Scientist: The target is the HicA toxin from Pseudomonadota, the toxin half of a toxin-antitoxin pair, and the sequence may be only one domain of it. The binder is a 90-residue miniprotein.

Target sequence: MKSRHRKTLEAIFRTPTSAAVVFSDIEALVIHLGGQVLEREGSRVRLVLGDVQWRCHRPPSGKEAKKYQVEEAREFLQRAGVEP

Starting binder, the first working design: QQQELQQAAQRIIEFARAELGEKELKEFEAALKRVTREGDSIVFDFAGGIVVRFLARLRRVIRRARFRLIALGAPDAKTHRVVVRQEPLQ

Structure prediction before any mutation:
């Protein structure tokens, strides 16, 4: 795994939950791991990795994910078998 | 038809020129391996690294080229798919 994606993965799993994770970096990590991003109505997106799905709202371009979204992303990755 | 798909590829490359430097644009062009139609959607198959490396700029290119992004990701390790629909014209 490239150093950039490792840093994103570590940030997602950091405790206490980080407010500095850029949402598109989560998307890039998921695609790098072999997953998909599916666009839905409005700002809704569905991230898919293996048999696991995560539904969320993409913030405006370039913005950080909300803390609860980072927590949801962590749970999504854990369910998909991904660990830091 | 094939001409429509070639035009779609040209539009993506044309708008990518505005977003990327010369070296990056050459990588982008070389990475576009295939363009196909799936139902109402056009599918661009890129070499796997390009979609991840240029994600934010790729979204802008798609929007500026008047496509609606449907899906990003890999069905396999060699390529990633960018699935779009053409937006209605003015």
């Amino acid at each position: 795994m490239k150093s950039r994606h490792r840093k994103t993965l570590e940030a997602i799993f950091r405790t206490p939950t980080s407010a500095a994770v850029v949402f598109s970096d989560i998307e890039a990590l998921v695609i790098h791991l072999g997953g998909q991003v599916l666009e839905r109505e409005g700002s809704r997106v569905r991230l898919v990795l293996g048999d696991v799905q995560w539904r969320c709202h993409r913030p405006p371009s370039g913005k950080e994910a909300k803390k609860y979204q980072v927590e949801e992303a962590r749970e999504f990755l854990q369910r998909a078998g991904v660990e830091p | 038809q094939q001409q429509e798909l070639q035009q779609a590829a040209q539009r993506i490359i044309e708008f990518a020129r505005a977003e990327l430097g010369e070296k990056e644009l050459k990588e982008f062009e070389a990475a576009l391996k295939r363009v196909t139609r799936e139902g109402d959607s056009i599918v661009f198959d890129f070499a796997g690294g390009i979609v991840v490396r240029f994600l934010a700029r790729l979204r802008r290119v798609i929007r500026r080229a008047r496509f609606r992004l449907i899906a990003l990701g890999a069905p396999d390790a060699k390529t990633h798919r960018v699935v779009v629909r053409q937006e209605p014209l003015q």

Where does the binder sit?

Colleague: On a patch built from target helix residues Arg4, His5, Ser24, Glu27, Ala28 and Ile31, the strand Gln36 to Glu39, and loop residues Gly34, Gly35, Arg58, Ser61 and Gly62. The binder brings a helix and a strand. On the helix, Val52 and Leu55 cover Ala28, with Val52 also reaching Ile31 and Leu55 reaching Glu27, while Arg59 forms salt bridges with Glu27 and Glu39, despite lying near the like-charged Arg58. On the strand, Ile70 and Leu72 make backbone hydrogen bonds with target Glu39 and Val37. Leu69 rests against Glu39, and Leu72 and His80 against Ile31. All of this, structures and binding effects alike, comes from a structure prediction model; none of it has been measured in a laboratory.

Scientist: Could p.Ile70Leu with p.Leu72Lys, both on the binder's strand, cost it some of its grip on the target?

Colleague: Yes, the predicted grip loosens greatly. The model no longer settles on a binding position, so there are no new contacts to read. Leu72 had been lying against target Ile31, and a charged lysine probably suits that greasy neighbour poorly. The pair can't be split, and neither substitution is kept.

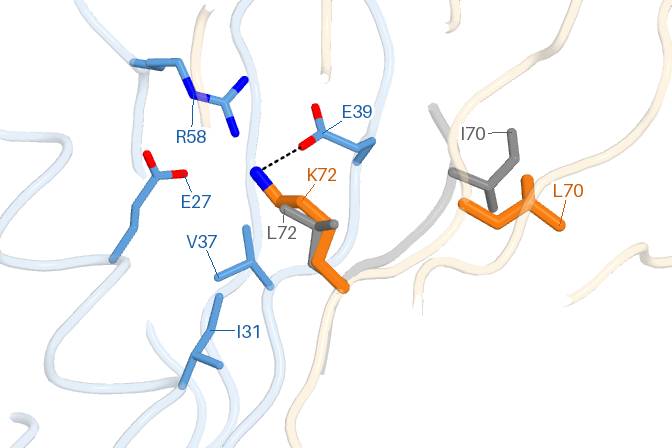
Close-up of p.Ile70Leu and p.Leu72Lys near target residues Glu27, Ile31, Val37, Glu39 and Arg58, with the old side chains gray, the new ones orange and the target's residues blue. Dashes in these pictures mark polar contacts in a single prediction; the discussion ignores those that don't recur across predictions.

Scientist: Characterise the effect of p.Leu69Asn on binding to the target.

Colleague: Unfavourable: binding is predicted to suffer badly, with no trustworthy placement of the mutant. Leu69 lies against target Glu39. Asparagine is smaller and polar, so it likely gives up nonpolar contact there. Leu69 stays.

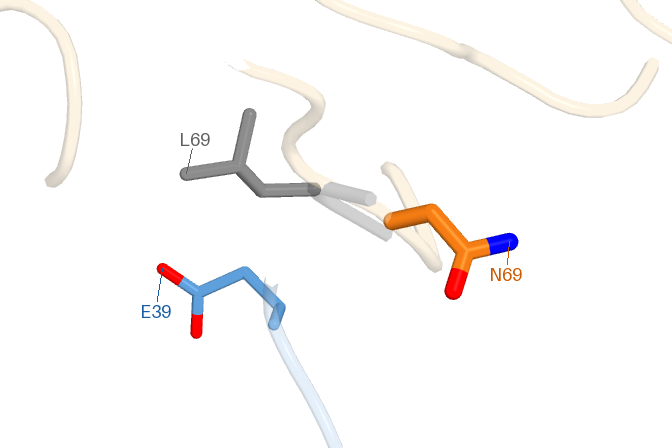
Close-up of p.Leu69Asn, laid onto the earlier design's pose, with target residue Glu39.

Scientist: True or false: the p.Leu69Gln, p.Leu72Phe variant binds the target less tightly than the working design does.

Colleague: True, it is predicted to bind far less tightly, and again the binding position is lost. Glutamine puts a polar group where Leu69 met Glu39, while phenylalanine keeps position 72 nonpolar but makes it bulkier beside Ile31. Either could be at fault; the pair doesn't say which. The working design is unchanged.

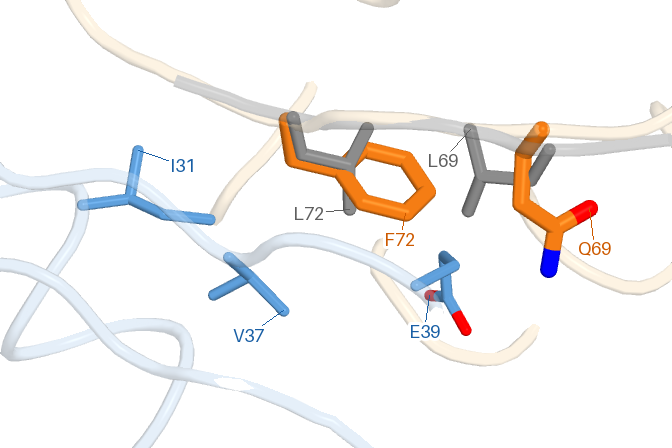
Close-up of p.Leu69Gln and p.Leu72Phe with target residues Ile31, Val37 and Glu39.

Scientist: I'm deciding whether to order the p.Leu72Gln, p.Gly73Gln variant. Does it bind better or worse than the working design?

Colleague: Worse; predicted binding drops a long way. Here the contacts can be read. Gln72 keeps the backbone hydrogen bond with target Val37 but loses Leu72's contact with Ile31, and Val52 lets go of Ile31 too. In return, Gln73 hydrogen-bonds to target Gln36, where Gly73 made only slight contact, and Ala74 now touches Ile31. The likely problem is a polar side chain at 72, though Gln73 can't be cleared. Both are dropped.

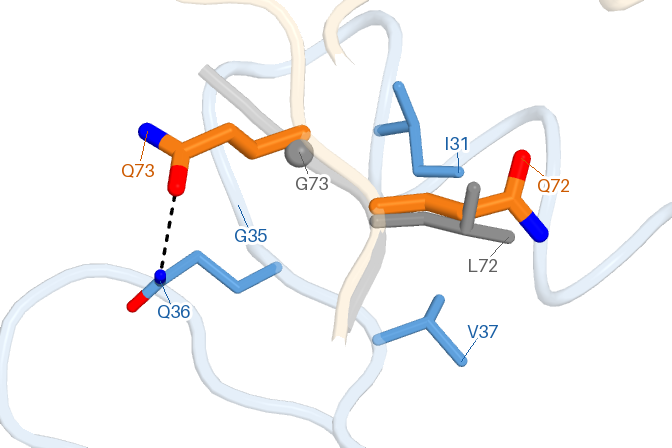
Close-up of p.Leu72Gln and p.Gly73Gln with target residues Ile31, Gly35, Gln36 and Val37.

Scientist: Could p.Arg59Ile, on the helix, together with p.Ile70Glu, on the strand, weaken the hold?

Colleague: Yes, the model expects it to weaken severely, with no reliable pose. Arg59 pairs with target Glu27 and Glu39, and isoleucine has no charge to do that. Glu70 adds a negative charge close to Glu39. Both changes look unhelpful on charge grounds, but their shares are unknown. Arg59 and Ile70 remain.

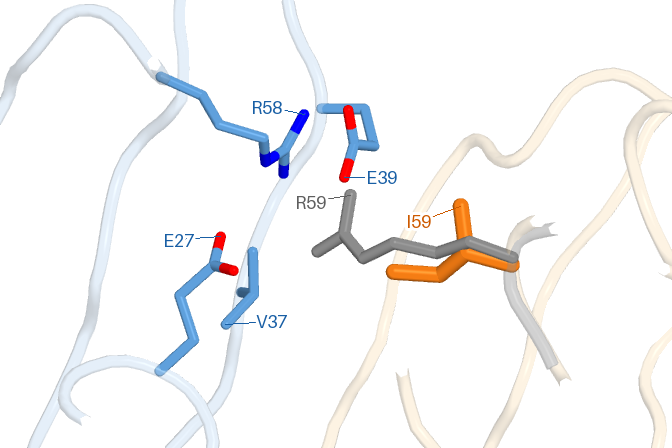
Close-up of p.Arg59Ile, laid onto the earlier design's pose, with target residues Glu27, Val37, Glu39 and Arg58.

Scientist: Characterise the effect of p.Ala71Trp with p.Leu72Ser.

Colleague: Unfavourable: computed binding falls sharply and the pose dissolves. Ala71 only grazes target Val37, Leu38 and Glu39, so tryptophan is a very large addition, while serine is too small and polar to replace Leu72 against Ile31. Either may contribute. Neither goes forward.

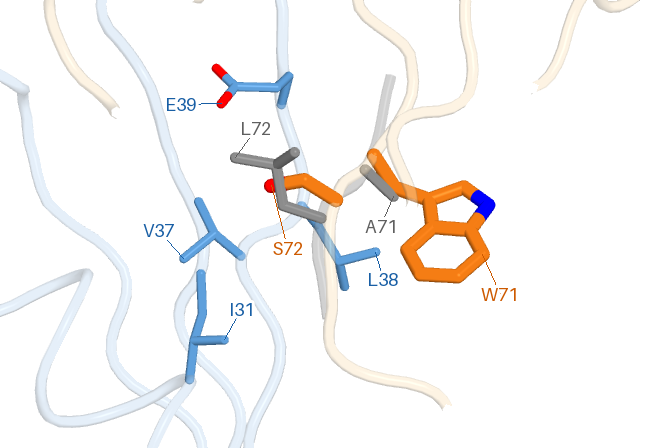
Close-up of p.Ala71Trp and p.Leu72Ser with target residues Ile31, Val37, Leu38 and Glu39.

Scientist: True or false: the p.Ile70Ala, p.His80Ile mutant binds less tightly than the working design.

Colleague: True, and by a large margin in the prediction. Ile70 bonds to target Glu39 through its backbone, and His80 touches Ile31 from the neighbouring strand. An isoleucine at 80 might seem a fair match for Ile31, so the contacts don't explain the loss, and with no dependable pose there is nothing more to read. Both original residues stay.

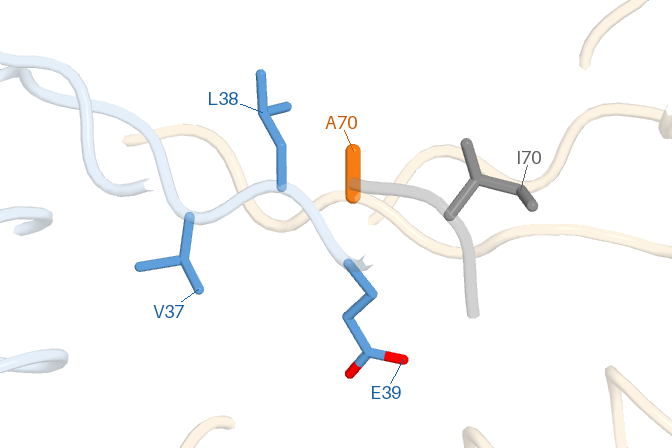
Close-up of p.Ile70Ala with target residues Val37, Leu38 and Glu39.

Scientist: Should I order the p.Val51Ala, p.Leu72Met variant? Is it better or worse than the working design?

Colleague: Neither; it's predicted to bind about the same. Position 51 has no lasting contact with the target before or after. Met72 keeps the backbone bond with Val37 but loses its contact with Ile31, which Ala74 picks up instead. Methionine is nonpolar like leucine, which may be why little changes. With no gain, the working design keeps Val51 and Leu72.

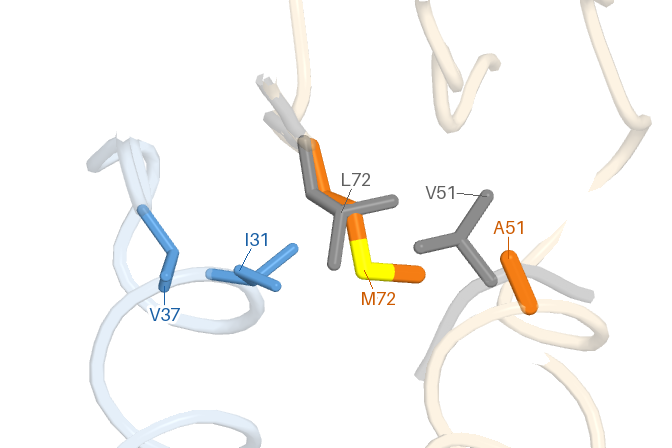
Close-up of p.Val51Ala and p.Leu72Met with target residues Ile31 and Val37.

Scientist: Could p.Ala74Val, in the loop after the strand, cost the binder some grip?

Colleague: Yes, a clear loss is predicted, though the pose survives. Ala74 lightly touches target Gly34, Gly35 and Gln36; Val74 presses more firmly on Gly34 alone. The larger side chain may fit less well, but the contacts don't settle it. Ala74 stays.

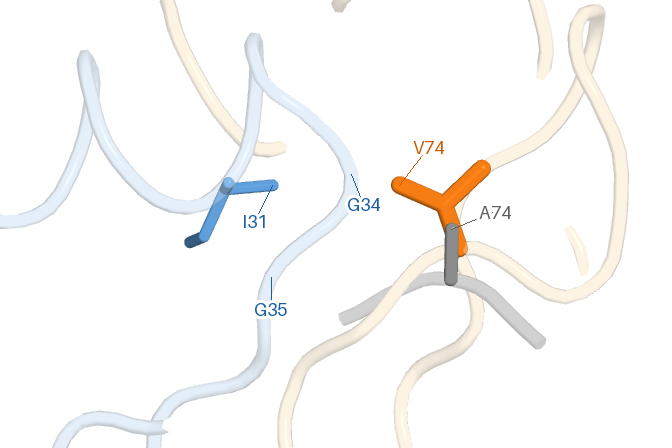
Close-up of p.Ala74Val with target residues Ile31, Gly34 and Gly35.

Scientist: Characterise the effect of p.Arg59Thr, this time with nothing else changed.

Colleague: Unfavourable: predicted binding collapses, along with any confident placement. Threonine is uncharged, so it can't form Arg59's salt bridges with target Glu27 and Glu39. That is the probable reason, and here no second substitution shares the blame. Arg59 is retained.

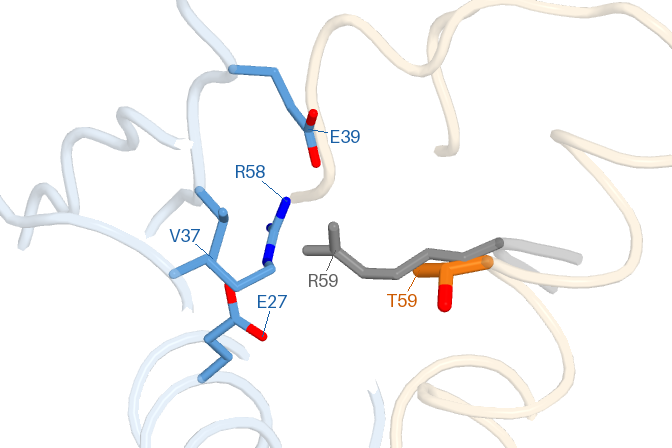
Close-up of p.Arg59Thr with target residues Glu27, Val37, Glu39 and Arg58.

Scientist: True or false: p.Ala74Tyr with p.His80Met makes a weaker binder than the working design.

Colleague: True, much weaker by the model's reckoning, and the pose can't be trusted. Tyrosine is far bulkier than the alanine that skims Gly34 and its neighbours, and methionine replaces the histidine that touches Ile31. Crowding at 74 is a reasonable guess, but the two aren't separated. Both are discarded.

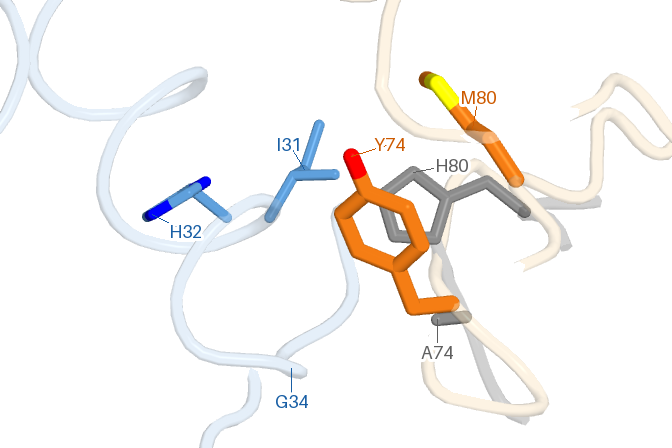
Close-up of p.Ala74Tyr and p.His80Met with target residues Ile31, His32 and Gly34.

Scientist: I'm weighing up an order for the p.Leu72Ile variant. Better or worse?

Colleague: Better; binding is predicted to improve. Ile72 stays nonpolar and keeps both of Leu72's interactions, the contact with target Ile31 and the backbone bond with Val37. Ala74 gains contact with Ile31, while Leu55 loses Ala28. That trade doesn't plainly account for the gain. Ile72 is carried forward into the working design.

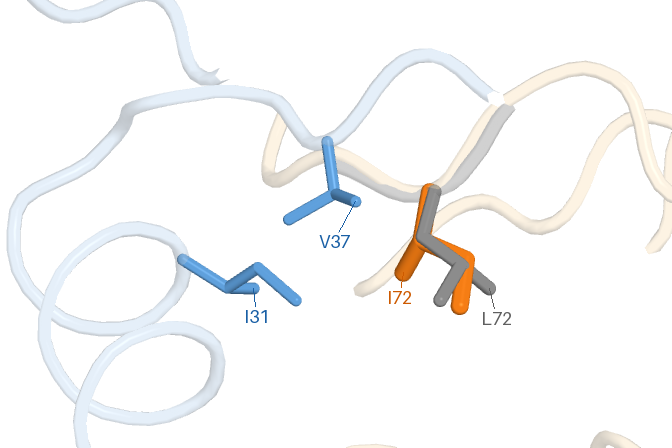
Close-up of p.Leu72Ile with target residues Ile31 and Val37.

Scientist: With Ile72 in place, could p.Ile70Ala plus p.Ala71Glu loosen the grip?

Colleague: Yes, the grip is expected to loosen, clearly but less drastically than in many earlier mutants. Ala70 keeps the backbone bond with target Glu39. Glu71 gains a hydrogen bond to Gln36 and a contact with Leu38, and Ala74 meets Gly34. On contacts alone this looks like a gain, so they don't explain the loss. Ile70 and Ala71 stay.

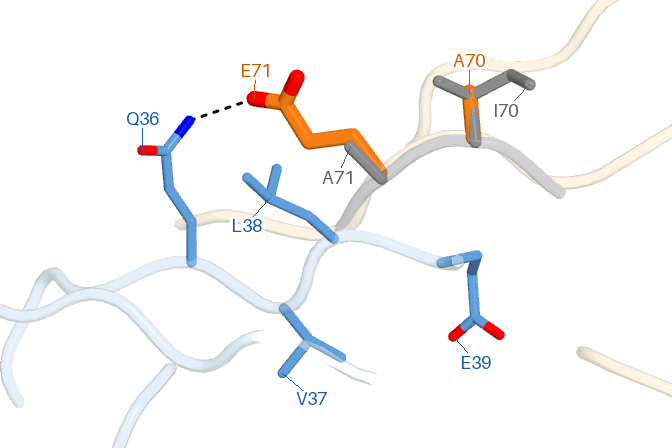
Close-up of p.Ile70Ala and p.Ala71Glu with target residues Gln36, Val37, Leu38 and Glu39.

Scientist: Characterise the effect of p.Arg53Gln with p.Ala56Leu, both on the helix.

Colleague: Favourable: binding is predicted to improve. Ala56 merely brushes target Ser61, whereas the larger Leu56 reaches Ser24, which may help. Gln53 makes slight contact with Arg4, where Arg53 had no stable partner. Ala74 also gains Gly34 and a backbone hydrogen bond with Gly35, while Arg59 loses its contact with Arg58. The credit can't be divided, and both substitutions join the working design.

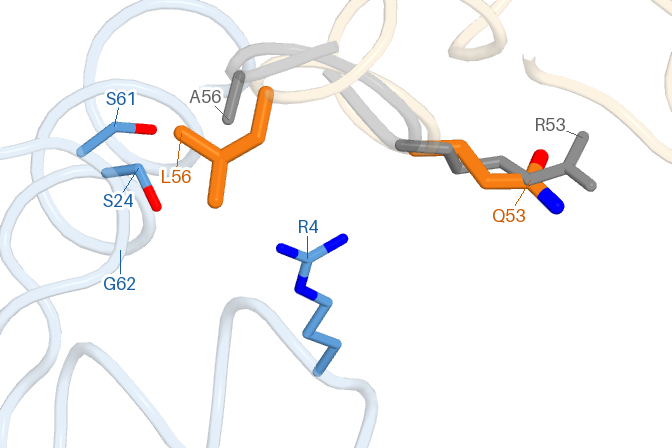
Close-up of p.Arg53Gln and p.Ala56Leu with target residues Arg4, Ser24, Ser61 and Gly62.

Scientist: True or false: the p.Leu69Arg variant binds less tightly than this updated working design.

Colleague: True, far less tightly, the model predicts, and without a credible pose. Arginine could in principle attract target Glu39, yet that opposite charge doesn't rescue it. Leucine's nonpolar character probably matters more here. Leu69 remains.

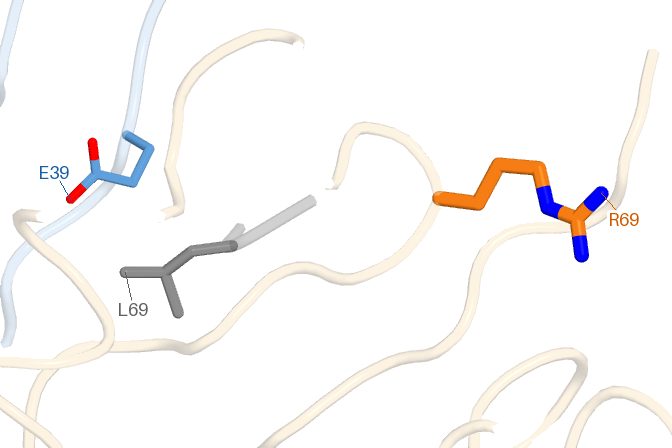
Close-up of p.Leu69Arg, laid onto the earlier design's pose, with target residue Glu39.

Scientist: And if I order p.Ala71Ile, is it better or worse?

Colleague: Worse; predicted binding drops steeply and the pose is lost. Ala71 has only light contact with target Val37 and Leu38. Isoleucine is larger, so crowding is possible, but no contacts are left to confirm it. Ala71 is kept.

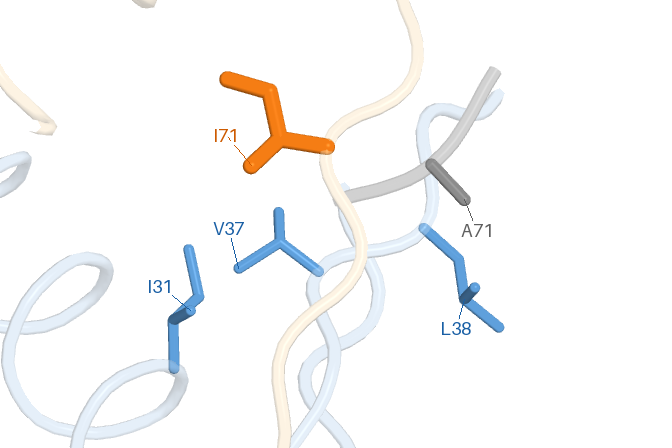
Close-up of p.Ala71Ile, laid onto the earlier design's pose, with target residues Ile31, Val37 and Leu38.

Scientist: Could p.Gly73Ser cost the binder any grip?

Colleague: No, the predicted grip stays about as before. Gly73 lightly touches target Ile31, Gly35 and Gln36; Ser73 makes a firmer contact with Gln36 instead. Serine is small, which may be why it is tolerated. It brings no gain, so Gly73 stays.

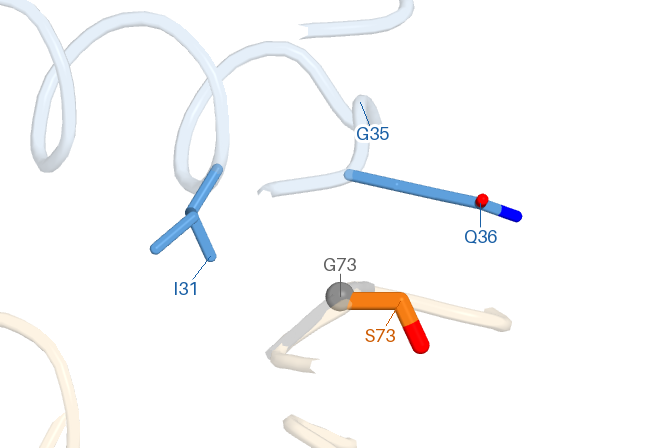
Close-up of p.Gly73Ser with target residues Ile31, Gly35 and Gln36.

Scientist: So where does the working design end up?

Colleague: The best design overall is the start plus p.Leu72Ile, p.Arg53Gln and p.Ala56Leu, and it is predicted to bind far better than the start.

Final binder: QQQELQQAAQRIIEFARAELGEKELKEFEAALKRVTREGDSIVFDFAGGIVVQFLLRLRRVIRRARFRLIAIGAPDAKTHRVVVRQEPLQ

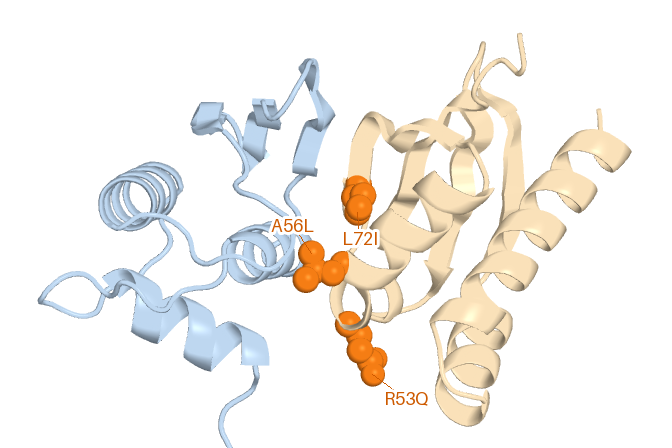
The whole final complex, with the target pale blue, the binder pale orange and the side chains that differ from the start shown as orange spheres.

Scientist: What does this target want from a binder, then?

Colleague: The predictions favor a nonpolar strand edge. At 69, keep leucine: asparagine and arginine each fail alone, and glutamine fails in a pair. At 72, facing target Ile31, isoleucine is best and methionine seems tolerated, while lysine, glutamine, serine and bulky phenylalanine all appear in losing pairs. Ile70 is best left alone, though its replacements were only tried in company.

On the helix, keep Arg59 for target Glu27 and Glu39; losing its charge is heavily penalised, even as a single change. Val52 and Leu55 supply nonpolar cover over Ala28, with Val52 also reaching Ile31, but neither was varied. Leucine at 56 looks useful near Ser24, with the caveat that it arrived alongside Gln53.

Around the strand's end, stay small. Alanine suits 71 and 74, where isoleucine and valine respectively lose on their own, and 73 accepts glycine or serine. His80 touches Ile31, and both replacements fell in losing pairs, so its own importance remains open. Above all, avoid polar or charged side chains at 69 and 72, and avoid giving up the positive charge at 59.